The starting design is an antibody Fv that sits against a largely helical patch of deoxynucleoside kinase from Capnocytophaga. Every structure and every verdict on binding here comes from computation, not measurement.

The target sequence, possibly one domain of the protein: MEEFVKLVEHILYMENFNTAITPDLKQKFIELNRTYGNNVPDKYKADVNRLYNSFRDKQSVEVDSNAYAVS

The starting design: VH: QVQLVQSGAEVKETGESLNISCKVSGNISTDFLISWVRQMPGNGLEWMGRINIDKSDTNYRPSFQGHVTISADKSTSTAYLQWRSLKASDTAMYYCARMLHGIDTWDVDSDGFDIWGQGTMVTVSS VL: EIVMTQSPLTLPVTPGAPASISCRSSQSLLFGLHLTLLDWYLQKPGQSPQLLIYLASDRFSGVPDRFSGSGSGTDFTLKISRVEAEDVGVYYCMQSGQITDFGQGTRLEIK

Computed backbone of the complex, before any changes:
């Protein structure tokens, strides 16, 4: 849990510099999110959800347009 | 192995223009955040600003904005620090440094300025 | 901008003795719950700066274990358990936010 929260914090910090999040880092987030995502502190629940949707959508770029159209 | 190689020492007069460079060399595969750091004679380190070489996105310390221009050439992986009109107070050592946010793996390897250029001495006479 | 204040500014040390350098920031360097955005650098005479410690307490690769960093919030310390001749130089703390700020430096000297 603490390890996942540290990863989330590092990603948020990197976003302040407008730096690209590497594919390896995105995959690490997705893996840890499966185990820990539902139990993160409340202050990070929105960020974790946003990051998950962003990283999942990039991996399925053609699906992103369809998902938006359905909503 | 990544290295930052800076252009050579400069001796200039007040009012002249100057462009110094910082070339990223070695096996390059990712975005780089390159900062410029000033060290005036006998003084400490002073961050001037940074650039993302890939995106040409810049950030300046407010006191340096408008006085210097930070730019990059993506095709040569080179960052630049430029003056249109030098002042005697621009006499200093100038470093470039790579900032790495070090969670490329499970464990954090580094965060901060992990690679520095050798420095470029700039001397400006009145 | 964050003001980074180091003490002492000059630190004479006997070889083999411990050394301690303080750094204080004008604002908390805590990002979120766990990330303390504080680095330590050493500039040896005639050399470019080199990274020693990042995230307040993590040693950079190749840095001897006699160097340790600690602290949180606004109050930080770099310790050298046994000073060696090669440790001579100027030590800087640095905050690594949107704008980067260095402390004024601590010159470590062998007496």
């Amino acid at each position: 849990m603490e390890e996942f929260v540290k990863l989330v914090e590092h990603i948020l910090y990197m976003e302040n510099f407008n730096t690209a999040i590497t594919p390896d880092l995105k995959q690490k987030f997705i893996e840890l999110n499966r185990t820990y995502g539902n139990n993160v502190p409340d202050k990070y629940k929105a960020d974790v959800n946003r990051l998950y949707n962003s990283f999942r959508d990039k991996q399925s770029v053609e699906v992103d347009s369809n998902a938006y159209a359905v909503s | 192995q990544v290295q930052l190689v800076q252009s050579g020492a400069e001796v200039k007069e007040t009012g002249e223009s100057l462009n110094i460079s910082c070339k990223v060399s070695g096996n390059i595969s990712t975005d780089f955040l390159i900062s410029w750091v000033r060290q005036m004679p006998g003084n400490g380190l002073e961050w001037m600003g940074r650039i993302n070489i890939d995106k040409s996105d810049t950030n300046y310390r407010p006191s340096f904005q408008g006085h210097v221009t930070i730019s990059a050439d993506k095709s040569t992986s080179t960052a630049y620090l430029q003056w249109r009109s030098l002042k005697a107070s621009d006499t200093a050592m100038y470093y470039c440094a790579r900032m790495l946010h070090g969670i490329d793996t499970w464990d954090v390897d580094s965060d901060g300025f992990d690679i520095w250029g050798q420095g470029t001495m700039v001397t400006v006479s009145s | 901008e964050i003001v980074m204040t180091q003490s002492p500014l000059t630190l004479p040390v006997t070889p083999g003795a411990p050394a301690s350098i303080s750094c204080r920031s004008s604002q908390s360097l805590l990002f979120g719950l766990h990330l303390t955005l504080l680095d330590w650098y050493l500039q040896k005479p005639g050399q470019s700066p080199q990274l020693l410690i990042y995230l307040a307490s993590d040693r950079f690769s190749g840095v001897p274990d006699r160097f340790s960093g600690s602290g949180s919030g606004t109050d930080f310390t770099l310790k050298i358990s046994r000073v060696e001749a090669e440790d001579v130089g100027v030590y800087y703390c640095m905050q690594s936010g949107q704008i980067t700020d260095f402390g004024q430096g601590t010159r470590l000297e062998i007496k």

Numbering runs sequentially along each chain, not by an antibody scheme, and residues marked heavy or light belong to the binder. CDR-L1 lies along the target helix that carries Glu9, His10 and Tyr13, while CDR-L3 hydrogen-bonds to target Tyr13 and Asn16. The heavy chain gathers around target Phe17, with CDR-H3 reaching on to target His10, Met14 and Lys28. Each variant is made from, and compared with, the best design so far, called the working design.

The first variant is heavy Met99Phe, in CDR-H3, where the methionine rests against target Phe17. Under this variant, interaction with the target is predicted to be favoured, and it becomes the working design. The new ring only grazes target Tyr13, so direct contacts do not explain the gain. A stiffer side chain may help support the loop.

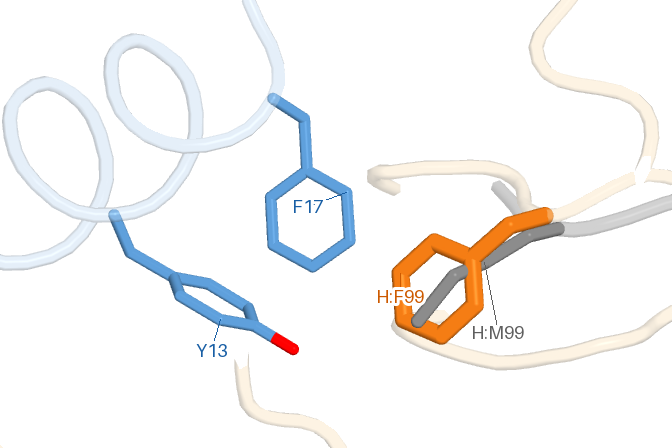
Heavy Met99Phe beside target Tyr13 and Phe17, with the old side chain in gray, the new one in orange and target residues in blue. Throughout, dashed lines are the polar contacts of just the one model drawn; the text counts only contacts that most of the models share.

The next variant pairs heavy Asn52Pro, in CDR-H2, with heavy Phe99Tyr. The asparagine hydrogen-bonds to the backbone of target Asn18, and the phenylalanine brushes target Tyr13. The pair is expected to lower affinity sharply and is dropped. No reliable bound arrangement emerges. Proline cannot supply the asparagine's hydrogen bond, and tyrosine adds a hydroxyl that may be hard to accommodate, so either could be responsible.

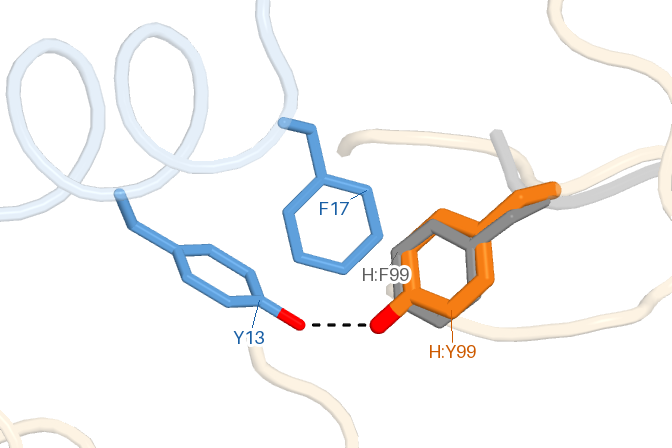
Heavy Phe99Tyr with target Tyr13 and Phe17.

Heavy Ser29Tyr replaces a CDR-H1 serine that has no lasting contact with the target. According to the prediction, it makes the binder about as good at holding the target as before, and the serine stays. The tyrosine finds no steady partner either, which suggests that this position lies too far away for added bulk to matter.

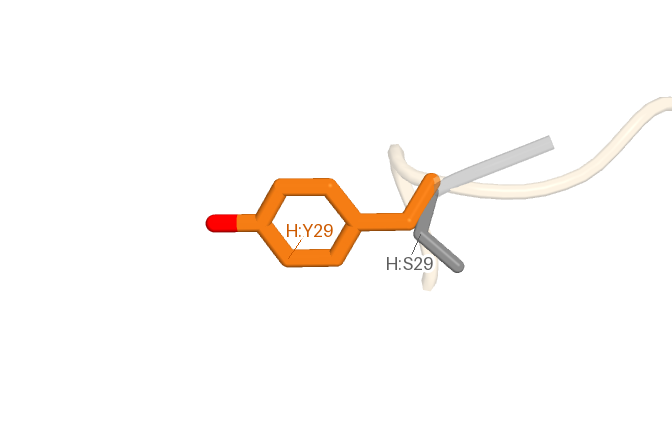
Heavy Ser29Tyr, with no target residue near enough to draw.

Heavy Gly102Ile, in CDR-H3, comes together with light Phe31His, in CDR-L1. The glycine makes no consistent contact, whereas the phenylalanine lies against target Glu9, Leu12 and Tyr13. In the model, these replacements render the binder far less potent than the working design, and neither is kept. The variant cannot be placed on the target with confidence. Histidine may be too polar for the patch, or isoleucine may strain a loop that relies on glycine's flexibility.

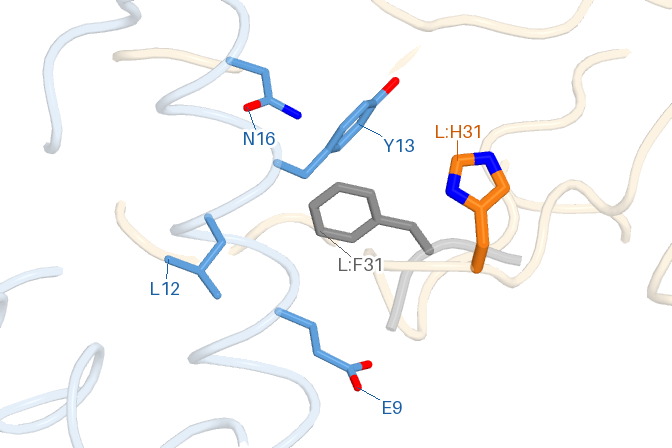
Light Phe31His, laid onto the earlier design's pose, with target Glu9, Leu12, Tyr13 and Asn16.

Another variant combines heavy Asp111Gly with light Leu35Lys. The CDR-H3 aspartate hydrogen-bonds to target His10 and touches both it and Tyr13, while the CDR-L1 leucine covers target Glu9 and His10. The double replacement reduces predicted affinity and is set aside. The glycine loses hold of the target, and the lysine lies against target His10 and Tyr13. Heavy Ile103 parts from target His10 and Leu25, although heavy Asp31 and Phe99 gain packing on target Thr19 and Tyr13, respectively. Disruption around target His10 is a plausible cause.

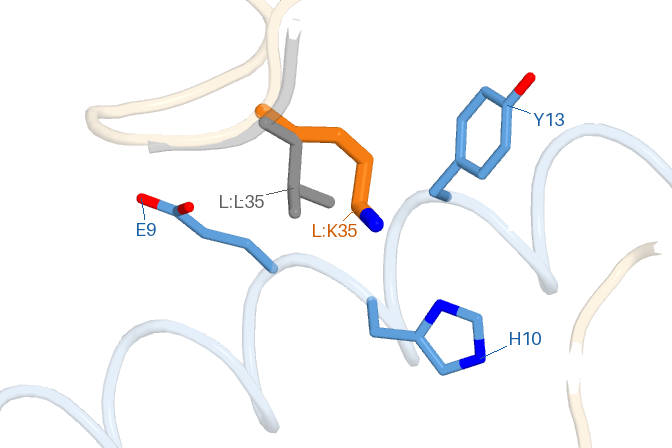
Light Leu35Lys with target Glu9, His10 and Tyr13.

Heavy Asp111Glu changes that same aspartate alone, lengthening the partner of target His10 by one methylene while keeping its charge. Under this replacement, computed affinity goes down, so the aspartate remains. The glutamate still touches target Tyr13 but no longer engages His10, and heavy Trp106 picks up target Glu3. A negative charge is apparently not enough: the shorter side chain seems to put its carboxylate where the histidine can use it.

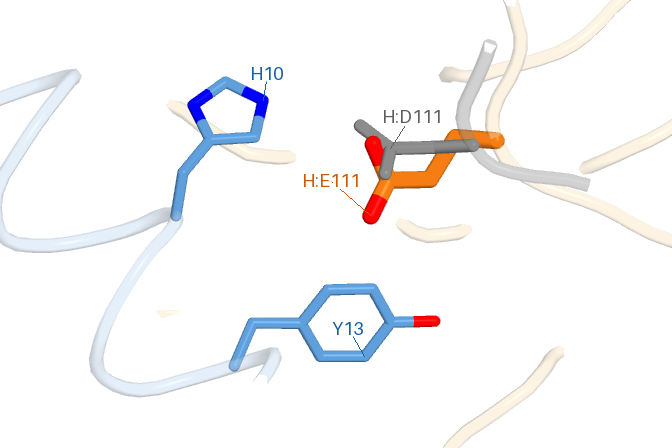
Heavy Asp111Glu with target His10 and Tyr13.

Heavy Leu33Glu and heavy Asn52Gly replace a CDR-H1 leucine that leans on target Phe17 and the asparagine bonded to the backbone of target Asn18. Under this variant, interaction is predicted to be strongly disfavoured, and the working design stands. The model finds no convincing way to seat the binder. A charge beside an aromatic ring and the loss of a hydrogen-bonding side chain could both contribute.

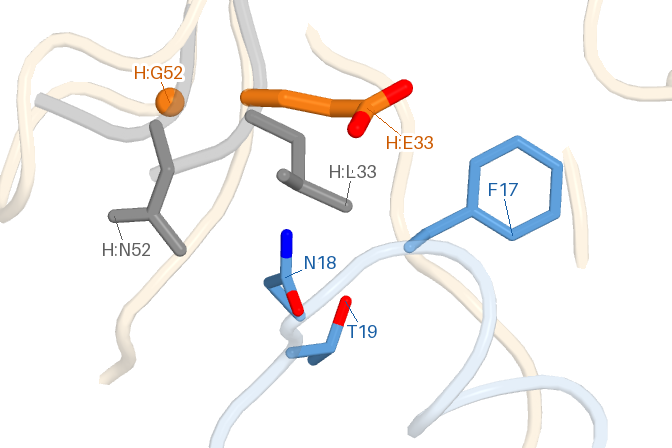
Heavy Leu33Glu and Asn52Gly with target Phe17, Asn18 and Thr19.

Light Leu33Tyr alters a CDR-L1 residue that touches target Tyr44 and hydrogen-bonds through its own backbone to target Glu9. The replacement is expected to raise affinity, and it joins heavy Met99Phe in the working design. The tyrosine keeps those interactions and also reaches target Pro41 and Lys43. Its longer, flatter side chain probably covers surface that leucine leaves open, without disturbing the backbone bond.

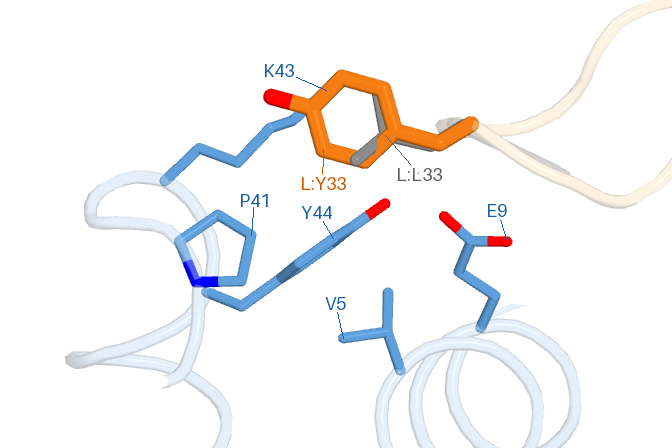
Light Leu33Tyr with target Val5, Glu9, Pro41, Lys43 and Tyr44.

Light Phe31Arg is paired with light Ser96Val. The phenylalanine covers target Glu9, Leu12 and Tyr13, and the CDR-L3 serine hydrogen-bonds to that tyrosine through both backbone and side chain. According to the prediction, the pair makes the binder much worse at holding the target, and it is discarded. No trustworthy pose remains to inspect. Losing an aromatic ring and a hydroxyl together may dismantle the site that receives target Tyr13.

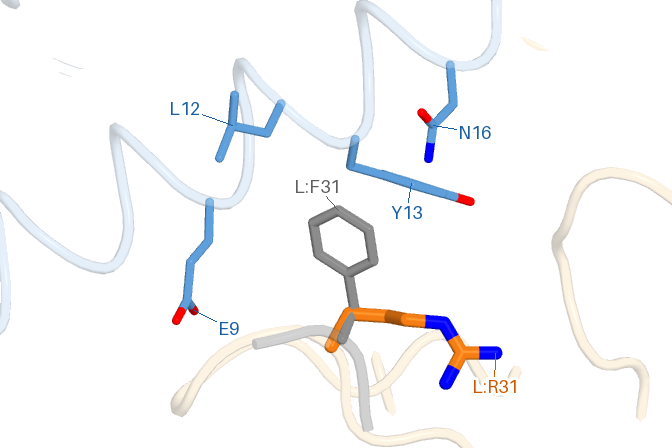
Light Phe31Arg, superimposed on the earlier design's pose, with target Glu9, Leu12, Tyr13 and Asn16.

Heavy Trp106Arg replaces a CDR-H3 tryptophan that rests on target Lys28. The modelled binder is about as potent as the working design, which keeps its tryptophan. The arginine makes no persistent contact with the target, so the packing it gives up probably contributes little.

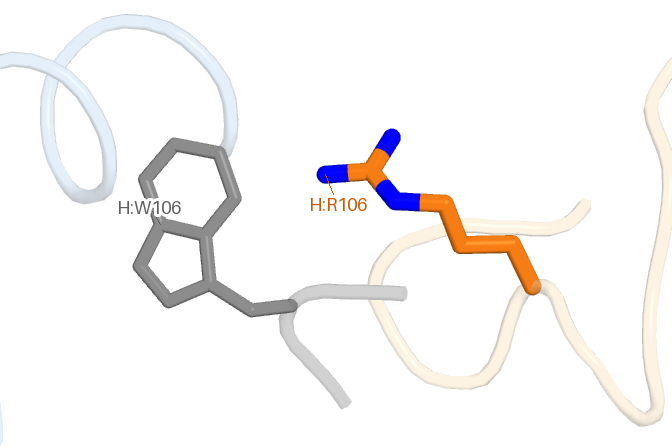
Heavy Trp106Arg, with the old binder laid onto the new pose and no target residue close enough to show.

Heavy His101Phe and heavy Asp107Gly both fall in CDR-H3. The histidine sits among target Tyr13, Met14, Phe17 and Thr19, while the aspartate has no regular partner on the target. Together they enhance predicted affinity, and both enter the working design. The phenylalanine keeps the histidine's neighbours and adds target His10, while the glycine stays unengaged. Heavy Leu33 now meets target Thr19, heavy Ile103 meets target Met14, and heavy Thr105 meets target Asp24. A nonpolar ring likely suits this largely hydrophobic patch, but the glycine may also help the loop settle, so the credit cannot be divided.

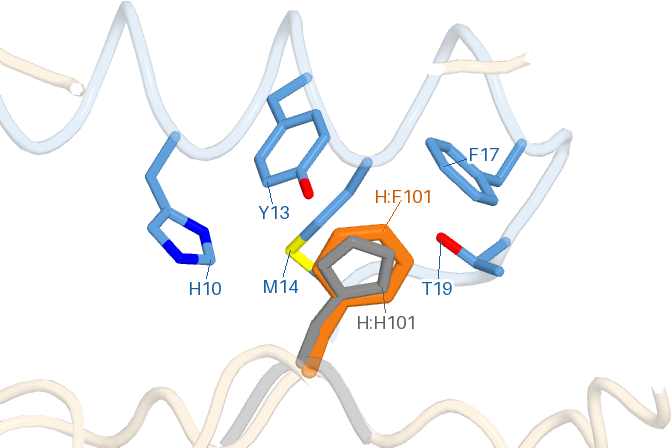
Heavy His101Phe with target His10, Tyr13, Met14, Phe17 and Thr19.

Heavy Phe101Trp enlarges the ring in that patch, and the accompanying heavy Asp104Asn neutralises a CDR-H3 residue that just skims target Leu25 and Lys28. Under these replacements, computed affinity goes down, and neither is retained. The tryptophan loses target His10, and the asparagine makes no steady contact. Heavy Leu33, Ile103 and Thr105 lose their packing on target Thr19, Met14 and Lys28, respectively. The bigger ring may push its neighbours away, or the missing charge may weaken attraction to target Lys28.

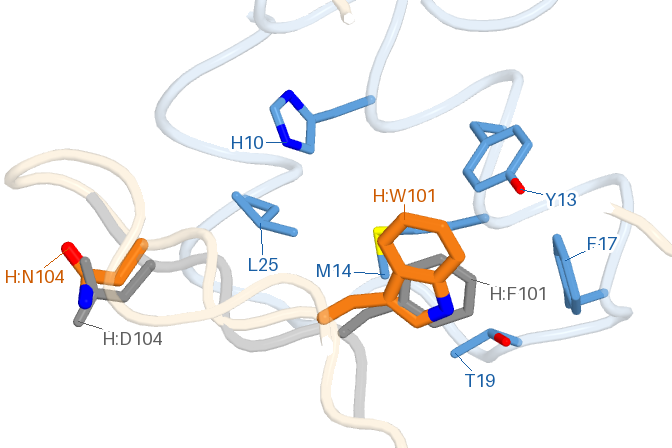
Heavy Phe101Trp and Asp104Asn with target His10, Tyr13, Met14, Phe17, Thr19 and Leu25.

Light Leu37Thr changes a CDR-L1 leucine that presses on target Tyr13. Under this variant, interaction is predicted to be disfavoured, so the leucine stays. The threonine still touches the tyrosine. Elsewhere, heavy Asp57 gains a hydrogen bond to target Asn18, heavy Lys55 stops packing there, and heavy Phe99 meets target Phe17. These shifts do not clearly explain the loss, though a smaller, more polar side chain may cover the tyrosine less well.

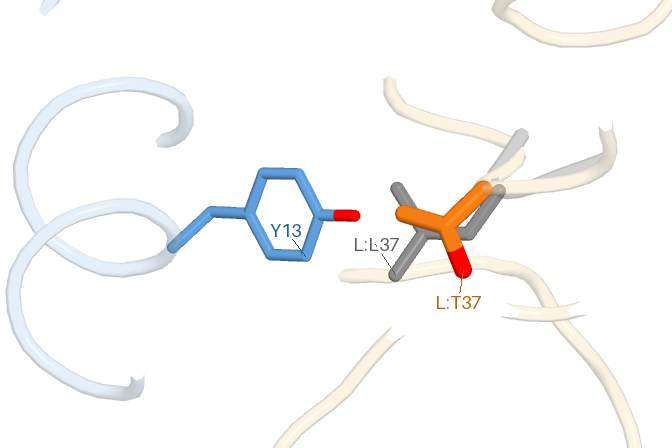
Light Leu37Thr with target Tyr13.

Light Phe31Ala and light Leu35Ser shorten two CDR-L1 side chains. Both touch target Glu9 and Tyr13, with the phenylalanine also on target Leu12 and the leucine on target His10. The pair is expected to lower affinity greatly and is not carried forward. The binder's placement becomes uncertain, probably because so much nonpolar surface is removed from against the helix.

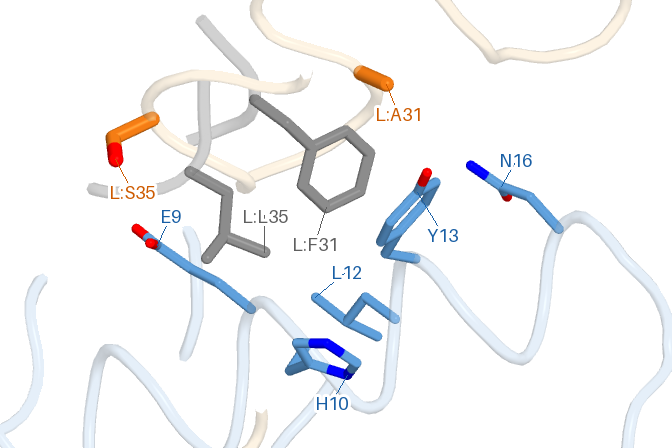
Light Phe31Ala and Leu35Ser, overlaid on the earlier design's pose, with target Glu9, His10, Leu12, Tyr13 and Asn16.

Heavy Asp111Arg comes with light Leu35Ala. The aspartate touches and hydrogen-bonds to target His10, and the leucine spans target Glu9, His10 and Tyr13. According to the prediction, the binder becomes far worse at holding the target, and the working design is unchanged. The arginine still bonds to target His10 but packs against Tyr13, while the alanine scarcely reaches target Glu9. Heavy Phe99 gains target Tyr13, and heavy Thr105 loses target Asp24. Keeping a hydrogen bond apparently cannot offset the lost leucine packing, the bulkier and oppositely charged arginine, or both.

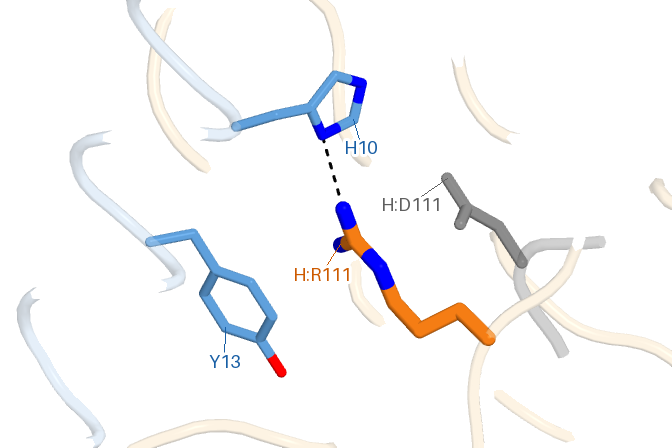
Heavy Asp111Arg with target His10 and Tyr13.

The best design overall carries heavy Met99Phe, His101Phe and Asp107Gly together with light Leu33Tyr. It is predicted to bind far better than the starting design, and its interface is modelled with confidence.

Its sequence: VH: QVQLVQSGAEVKETGESLNISCKVSGNISTDFLISWVRQMPGNGLEWMGRINIDKSDTNYRPSFQGHVTISADKSTSTAYLQWRSLKASDTAMYYCARFLFGIDTWGVDSDGFDIWGQGTMVTVSS VL: EIVMTQSPLTLPVTPGAPASISCRSSQSLLFGYHLTLLDWYLQKPGQSPQLLIYLASDRFSGVPDRFSGSGSGTDFTLKISRVEAEDVGVYYCMQSGQITDFGQGTRLEIK

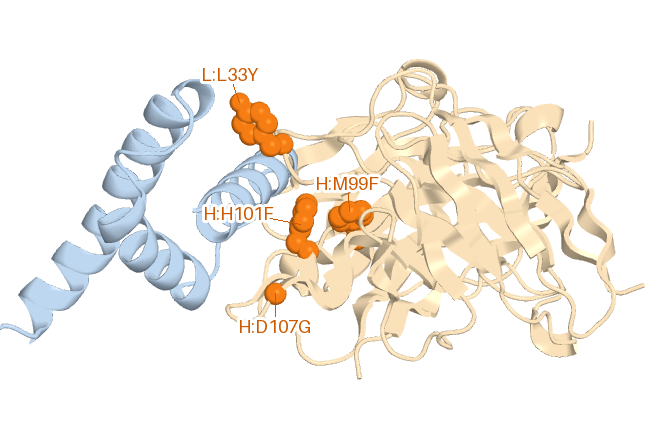
The whole final complex, with the target in pale blue, the binder in pale orange and side chains that differ from the start as orange spheres.

Against this target, the predictions favour a binder that surrounds the helical face from Glu9 to Phe17 with well-fitted nonpolar side chains and closely placed hydrogen bonds. On the light chain, that means Phe31, Leu35 and Leu37 around target Tyr13, Ser96 bonded to it, His34 bonded to target Glu9, and Tyr33 extending toward target Pro41, Lys43 and Tyr44. On the heavy chain, it means Phe99, Phe101 accompanied by Gly107, Leu33 against target Phe17, Asn52 at the backbone of target Asn18, and the short Asp111 at target His10.

The predictions argue against lengthening heavy Asp111 or making the hydrophobic CDR-L1 contacts smaller or more polar. Variants that put tryptophan at heavy 101, place a charge at heavy 33 or remove heavy Asn52 also fare poorly, although these lessons, like those for light 31, 35 and 96, rest on paired replacements. Heavy 29 and 106 appear tolerant, with little predicted gain or loss from the replacements tried.